# Redesigning a minibinder for a viral glucosamine-phosphate N-acetyltransferase

A histidine on a helix, flanked by a glutamate and a tyrosine and lying near a strand, marks this site on glucosamine-phosphate N-acetyltransferase from Klosneuvirinae. All structures and binding effects here are computed, not measured.

Target: MSVYTVSELQKSDYYHGFLQLLEQLTTVCANEITYQAFSDQFDKFKSKVFVVKENGQVIGTAALLVEEKFIHKLASVGHIEDVVVSQEYRDKGIGKLLINHCVEYAKNNGCYKVILNCAEKNIEFYKKCGFTNKNVEMSIYLH

Starting binder: MLIREIELQGIKVEVSRNEDFELLLLSFEDKNGDKRMESAAASEENLDKMIKILDAEIKEMLSQ

The predicted pose of the binder on its target:
């Protein structure tokens, strides 16, 4: 039986399907991103990117930004973004594992809460991960 | 909760378990001083596998 382990993204994951996995989530244009462009973005990335691999390929990912604040006695807020599990690997607990890892990481890094936004169809999934529905997302698109 | 401390390739690794999420956690400081954490679903079988995986990763990190 396979064990799924959550670890941090590495530059070599450019060759292990990471950008291709993200295309299951939204527009990436992975075939237009060179290794050097990926590496440069990696070096300036402020979020932690967590991955799950199977047979050396990335099959799940989630990102976590730890946002420092002055409120709540200088605590931080964790923001979960870009959660995707490969369609082939759904219903194996990988999504919950990634979310639980993000929450634990945030807890260990000074966060007093973790927040995210999700489509309505995913509300029950995140409730099973321990989240409660609180506010609504407001956005302005700038292009 | 901390379970124990182990050493992999000269690096101290903390083994802990979070009961609320049923996670095993391996926490360590890499050669650059950055704090890293890896996790898996809690079971005794997974702990042995996690340790083997992390040992290989640390060995590779130290060879770079």
């Amino acid at each position: 039986m396979s064990v799924y382990t959550v670890s941090e993204l590495q530059k070599s994951d450019y060759y292990h399907g990471f950008l291709q996995l993200l295309e299951q989530l939204t527009t990436v244009c992975a075939n237009e991103i060179t290794y050097q462009a990926f590496s440069d973005q990696f070096d300036k990335f402020k979020s932690k990117v967590f991955v799950v691999k199977e047979n050396g390929q990335v099959i799940g990912t989630a990102a976590l930004l730890v946002e420092e604040k002055f409120i709540h006695k200088l605590a931080s807020v964790g923001h979960i973004e870009d959660v995707v599990v490969s369609q082939e690997y759904r219903d194996k607990g990988i999504g919950k594992l990634l979310i639980n890892h993000c929450v634990e990481y945030a807890k260990n890094n000074g966060c007093y809460k973790v927040i995210l936004n999700c489509a309505e169809k995913n509300i029950e999934f995140y409730k099973k991960c321990g989240f409660t529905n609180k506010n609504v997302e407001m956005s302005i698109y700038l292009h | 909760m901390l379970i124990r401390e182990i050493e992999l390739q000269g690096i101290k690794v903390e083994v802990s378990r979070n009961e609320d999420f049923e996670l095993l956690l391996l926490s360590f400081e890499d050669k650059n001083g950055d704090k890293r954490m890896e996790s898996a679903a809690a079971s005794e079988e997974n702990l042995d596998k996690m340790i083997k995986i992390l040992d290989a990763e640390i060995k590779e990190m130290l060879s770079q």

The binder's fourth strand pairs with the target's V6 and rests against its H101. Each design modifies the current lead, the best binder so far.

## F to E at position 21

The binder's loop residue F21 rests on the target's N100 and V103. The predicted effect of glutamate here is an improvement, and this design becomes the current lead. E21 has no lasting target contact, so contacts do not explain the gain; a charged residue may simply suit an exposed loop.

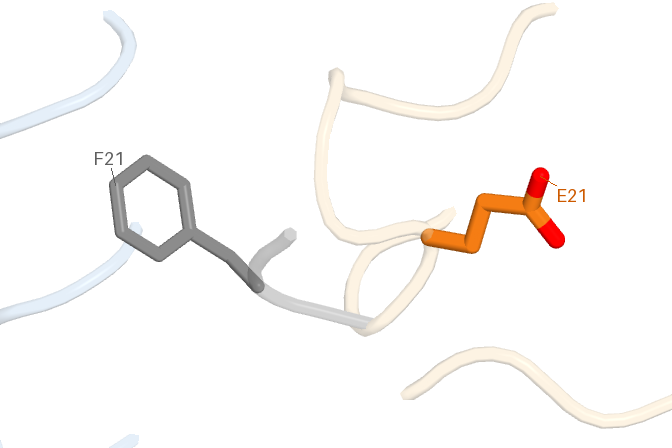
F to E at position 21, with the old binder overlaid on the new pose and no target residue near enough to draw; close-ups show old side chains gray, new ones orange and target residues blue. Only one of the repeated predictions is pictured each time, with dashes for its possible hydrogen bonds; only those that persist from model to model count as bonds in the text.

## L to H at position 23 and K to W at position 49

The binder's strand residue L23 meets the target's N100, while its helix residue K49 touches target V3 and hydrogen-bonds to the target M1 backbone. This variant's affinity is estimated to be far lower than the current lead's. No reliable pose emerges, and either replacement could be responsible.

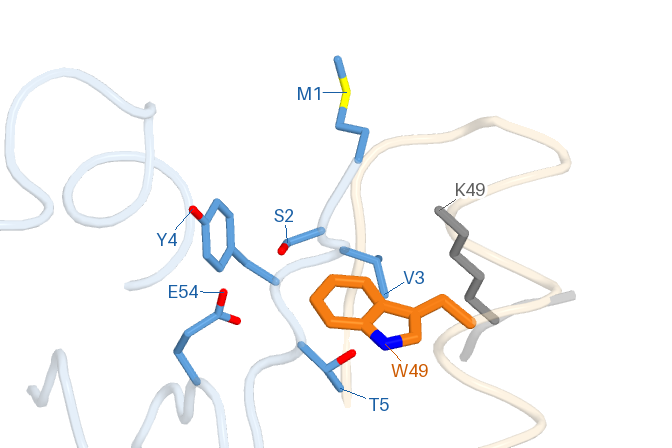
K to W at position 49, overlaid on the earlier pose, near target M1 through T5 and E54.

## E to N at position 38

E38, on the binder's fourth strand, lies against target S7. With asparagine, predicted binding improves, giving a new current lead. N38 reaches both V6 and S7, and backbone hydrogen bonds appear from binder K35 to target K48 and Y105, and from binder M37 to target E8. Removing a negative charge near E8 may let the strand settle closer.

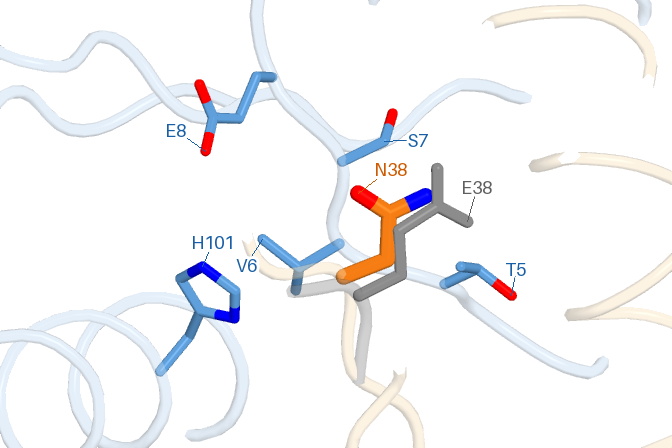
E to N at position 38, with target T5 through E8 and H101.

## E to T at position 21

The binder's E21 makes no persistent target contact. Threonine is expected to weaken the complex, so glutamate stays. T21 only grazes target E104, which explains little. Since glutamate outperforms both phenylalanine and threonine, its charge may matter.

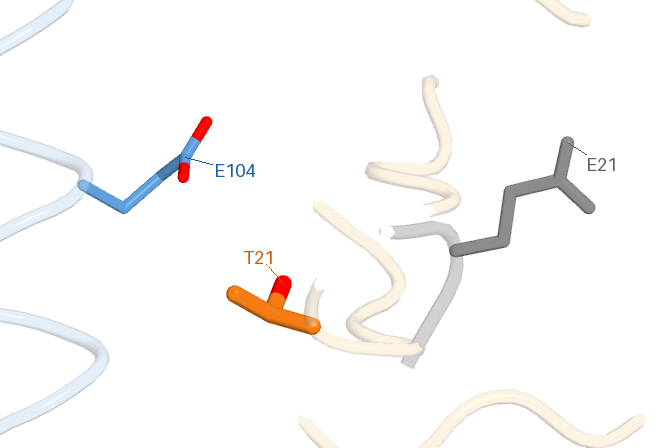
E to T at position 21, with the old binder overlaid on the new pose, near target E104.

## M to H at position 37

The binder's M37 nestles against target H101, E104 and Y105, with backbone hydrogen bonds to E8 and H101. The modelled effect of histidine is a large reduction in binding. H37 keeps only the Y105 contact, and binder K35 loses its backbone bonds. A rigid, polar ring probably cannot follow this surface as flexible methionine does.

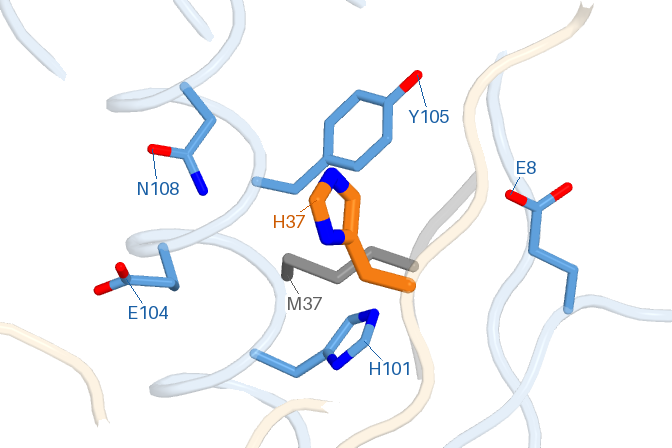
M to H at position 37, with target E8, H101, E104, Y105 and N108.

## E to T at position 21 and S to F at position 27

Neither E21 nor the binder's strand residue S27 steadily touches the target. The pair's estimated affinity falls far below the current lead's. T21 stays clear, F27 meets target N108 and binder A40 meets T5, but the backbone bonds from K35 to the target and from M37 to E8 disappear. Threonine alone costs less, suggesting that the bulky ring adds harm by shifting the sheet.

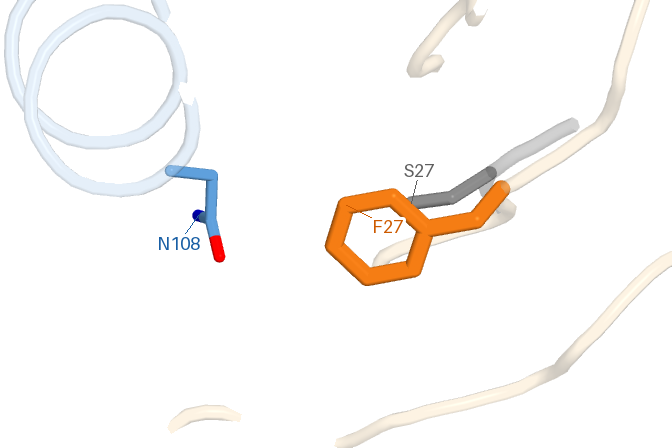
S to F at position 27, with target N108.

## E to P at position 44

E44, in the binder's helix, has no regular target partner. With proline, predicted binding holds, and the current lead stays. P44 is also out of contact, and probably tolerated because proline fits near a helix's start.

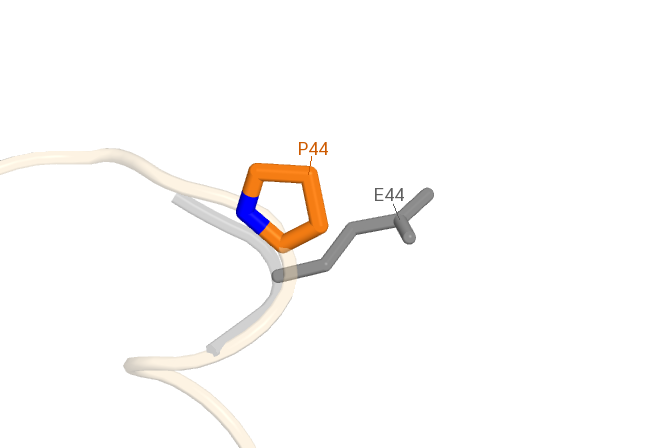
E to P at position 44, with no target residue near enough to draw.

## M to E at position 37

The binder's M37, again, covers target H101, E104 and Y105. Glutamate is expected to weaken the complex greatly. E37 merely brushes V6, H101 and N108, while the backbone bonds of binder K35 and a hydrogen bond from binder E57 to target S7 vanish. Like histidine, it likely lacks the needed nonpolar surface, and target E8 and E104 may also repel it.

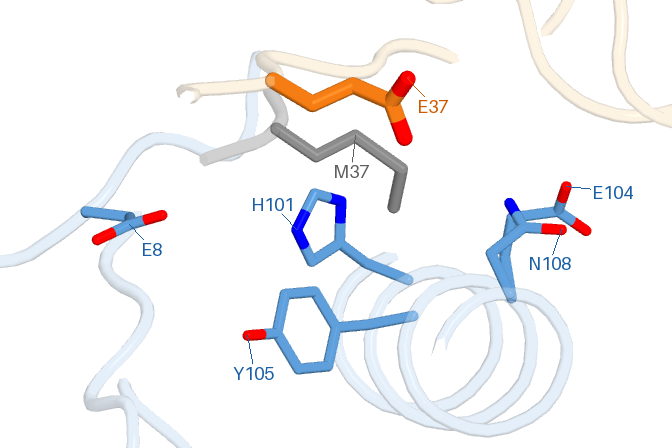
M to E at position 37, with target E8, H101, E104, Y105 and N108.

## N to S at position 18 and E to D at position 45

The binder's loop residue N18 touches and hydrogen-bonds to target E104; its helix residue E45 has no steady contact. The computed effect is an improvement, and both replacements enter the current lead. S18 still touches E104 without the hydrogen bond, and D45 stays clear. The contacts do not account for the gain, and neither replacement can be credited alone.

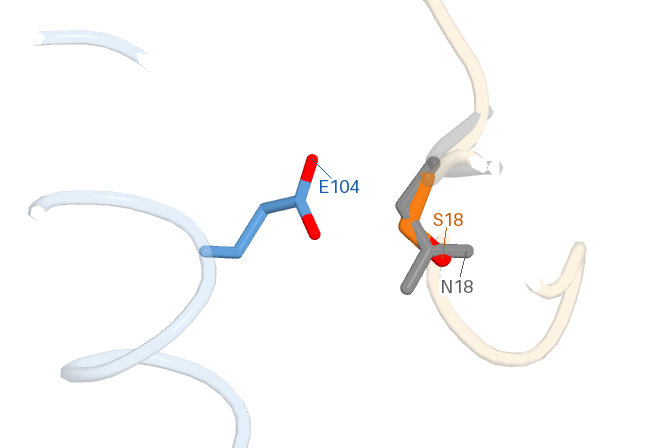
N to S at position 18, with target E104.

## E to R at position 60

The binder's helix residue E60 rests on target Q10 and hydrogen-bonds to S12. The arginine variant's predicted affinity is much lower than the current lead's. R60 loses both contacts, and the backbone bonds from binder K35 to target K48 and binder M37 to target E8 also go. Glutamate's ability to accept a hydrogen bond probably anchors this end of the helix.

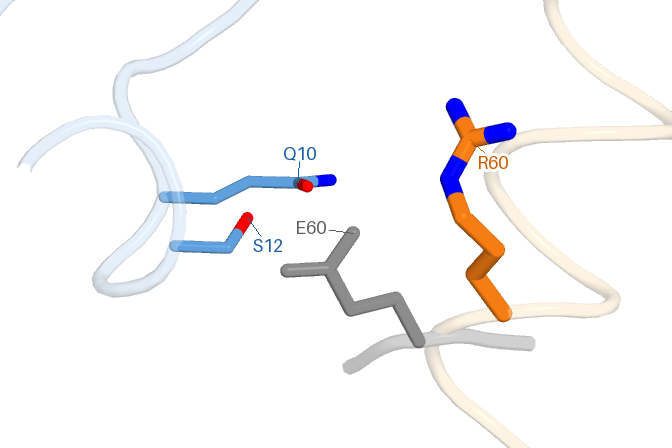
E to R at position 60, with target Q10 and S12.

## A to V at position 41 and E to P at position 44

The binder's strand residue A41 skims target Y4 and L97, while E44 stays clear. Modelled binding holds, and neither replacement is kept. V41 and P44 repeat that pattern. Binder K49 loses its bond to the target V3 backbone, perhaps offset as binder R36 moves away from the like-charged target K48.

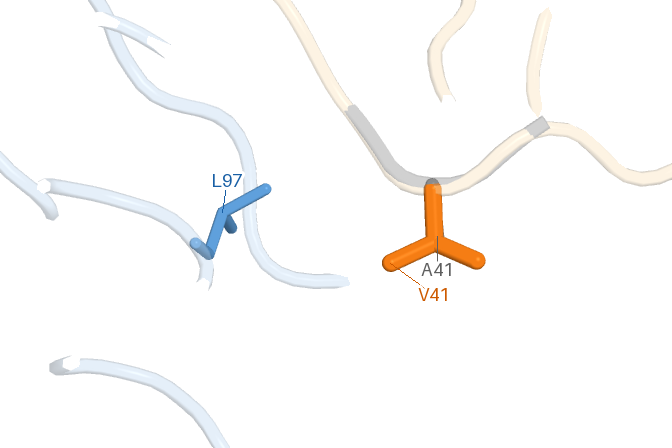
A to V at position 41, with target L97.

## M to F at position 50

M50, in the binder's helix, hardly reaches target T5. Phenylalanine is expected to leave the complex about as strong, and is not kept. F50 sits more firmly on T5, but the backbone bonds from binder K35 to the target and from M37 to E8 are lost. Gain and loss may cancel; those bonds alone evidently do not decide the outcome.

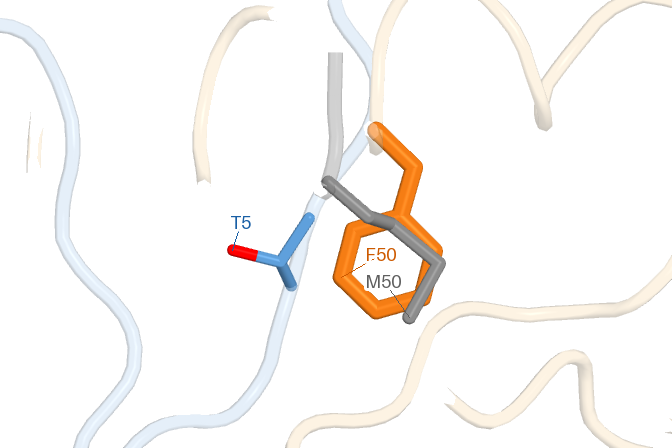
M to F at position 50, with target T5.

## S to L at position 43 and A to E at position 56

The binder's S43, in a loop, and A56, in the helix, lack stable target contacts. The predicted effect on binding is neutral, so the current lead stands. L43 and E56 gain no contacts, which likely explains the tolerance.

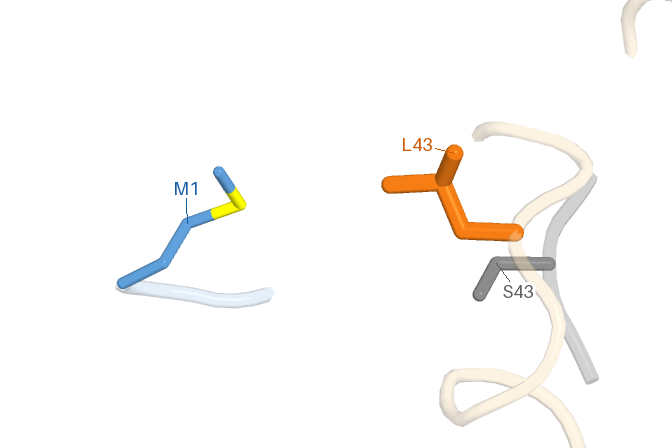
S to L at position 43, with target M1.

## A to V at position 41

The binder's A41, lightly touching target Y4 and L97, is now replaced alone. Estimated affinity stays close to the current lead's, and alanine remains. V41 touches them just as lightly, so its extra bulk apparently adds nothing.

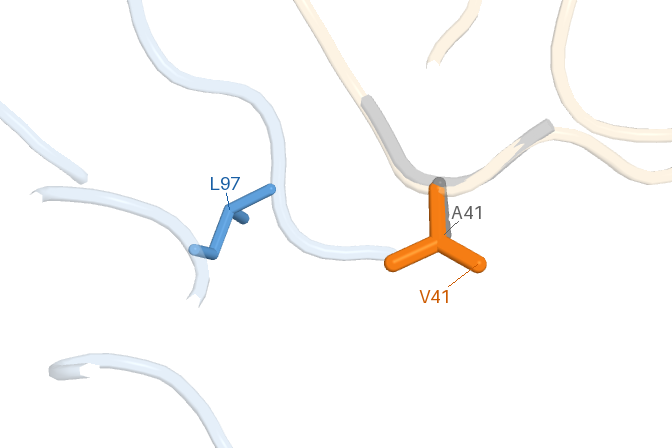
A to V at position 41, with target L97.

## N to V at position 38

The binder's N38 lies against target V6 and S7. With valine, computed binding worsens. V38 keeps only S7, and backbone bonds are lost from binder K35, K49 and E57 to target K48, V3 and Q10, respectively. Glutamate also missed V6, so removing charge seems insufficient: asparagine's shape or polarity probably counts too.

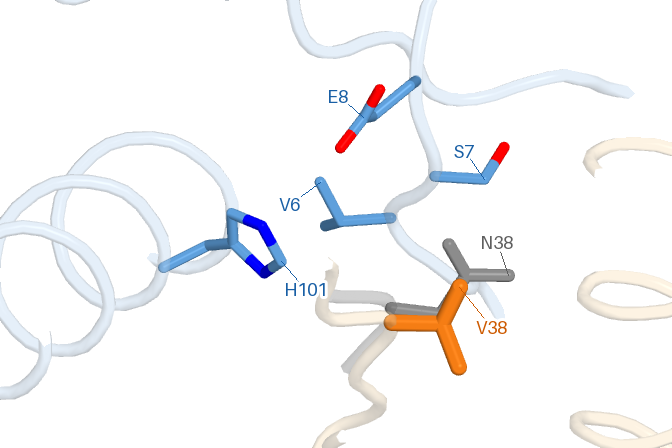
N to V at position 38, with target V6, S7, E8 and H101.

## A to L at position 40

The binder's strand residue A40 just reaches target Y4, T5 and L97. Leucine is expected to weaken the complex sharply. L40 presses on T5 alone, and binder E57 no longer rests on target Q10. The larger side chain may wedge the partners apart.

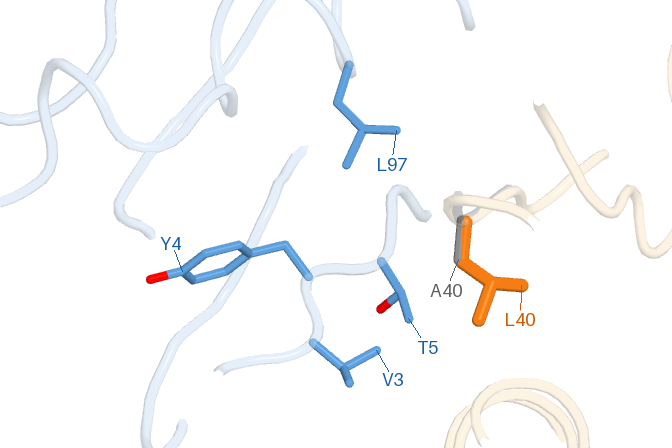
A to L at position 40, with target V3, Y4, T5 and L97.

## R to F at position 17

R17, on the binder's second strand, has no consistent target contact. The predicted effect of phenylalanine is a large reduction in binding. F17 also stays clear, yet binder S18, D20 and E21 form polar contacts with target E104, K107 and N100, respectively, while binder K35 loses its backbone bonds. The cause seems indirect, perhaps a shift in the binder's fold or pose.

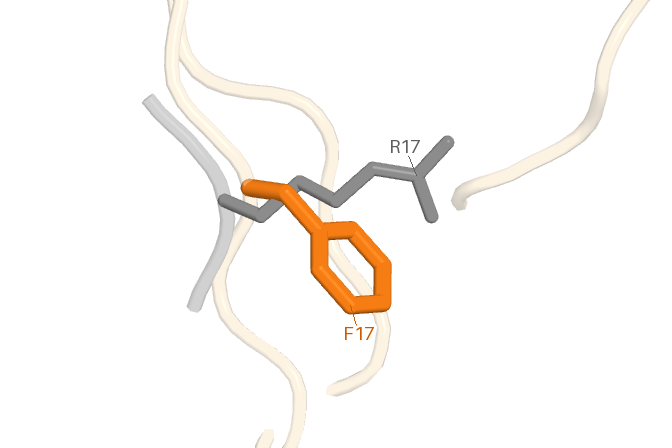
R to F at position 17, with no target residue near enough to draw.

## What the predictions favor

The best design carries N to S at position 18, F to E at 21, E to N at 38 and E to D at 45. It is predicted to bind far better than the starting binder, with a confidently modelled interface.

Final binder: MLIREIELQGIKVEVSRSEDEELLLLSFEDKNGDKRMNSAAASEDNLDKMIKILDAEIKEMLSQ

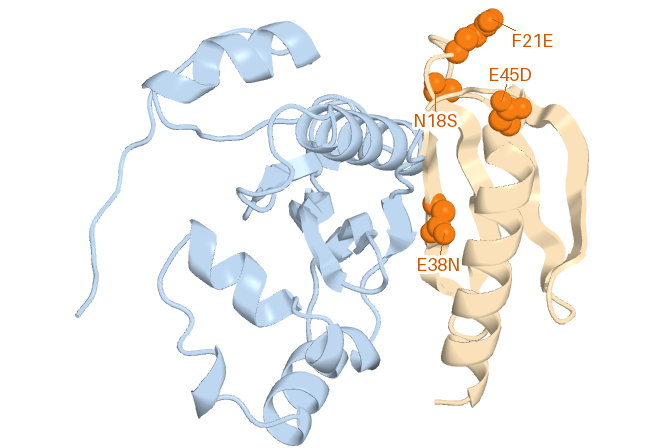
The final complex, with target pale blue, binder pale orange and replaced side chains as orange spheres.

The predictions favor a binder strand seated closely along target V6 through E8. It works best with flexible, nonpolar methionine at 37 against target H101, E104 and Y105, neutral, polar asparagine at 38, and small alanine at 40. Binder S39 pairs with V6 and bonds to H101, and R36 forms a salt bridge with E8, though neither is varied here.

Around that strand, the models favor keeping the binder's leucines at 23 and 25 against the target helix, K49 beside target V3, and glutamate at 60 to accept a hydrogen bond from target S12. They prefer glutamate at 21, and serine at 18 together with aspartate at 45. Positions 41, 43, 44, 50 and 56 tolerate the replacements tried. The changes to avoid are polar residues at 37, valine at 38, bulk at 40, a positive charge at 60, and phenylalanine at 17 or, probably, 27.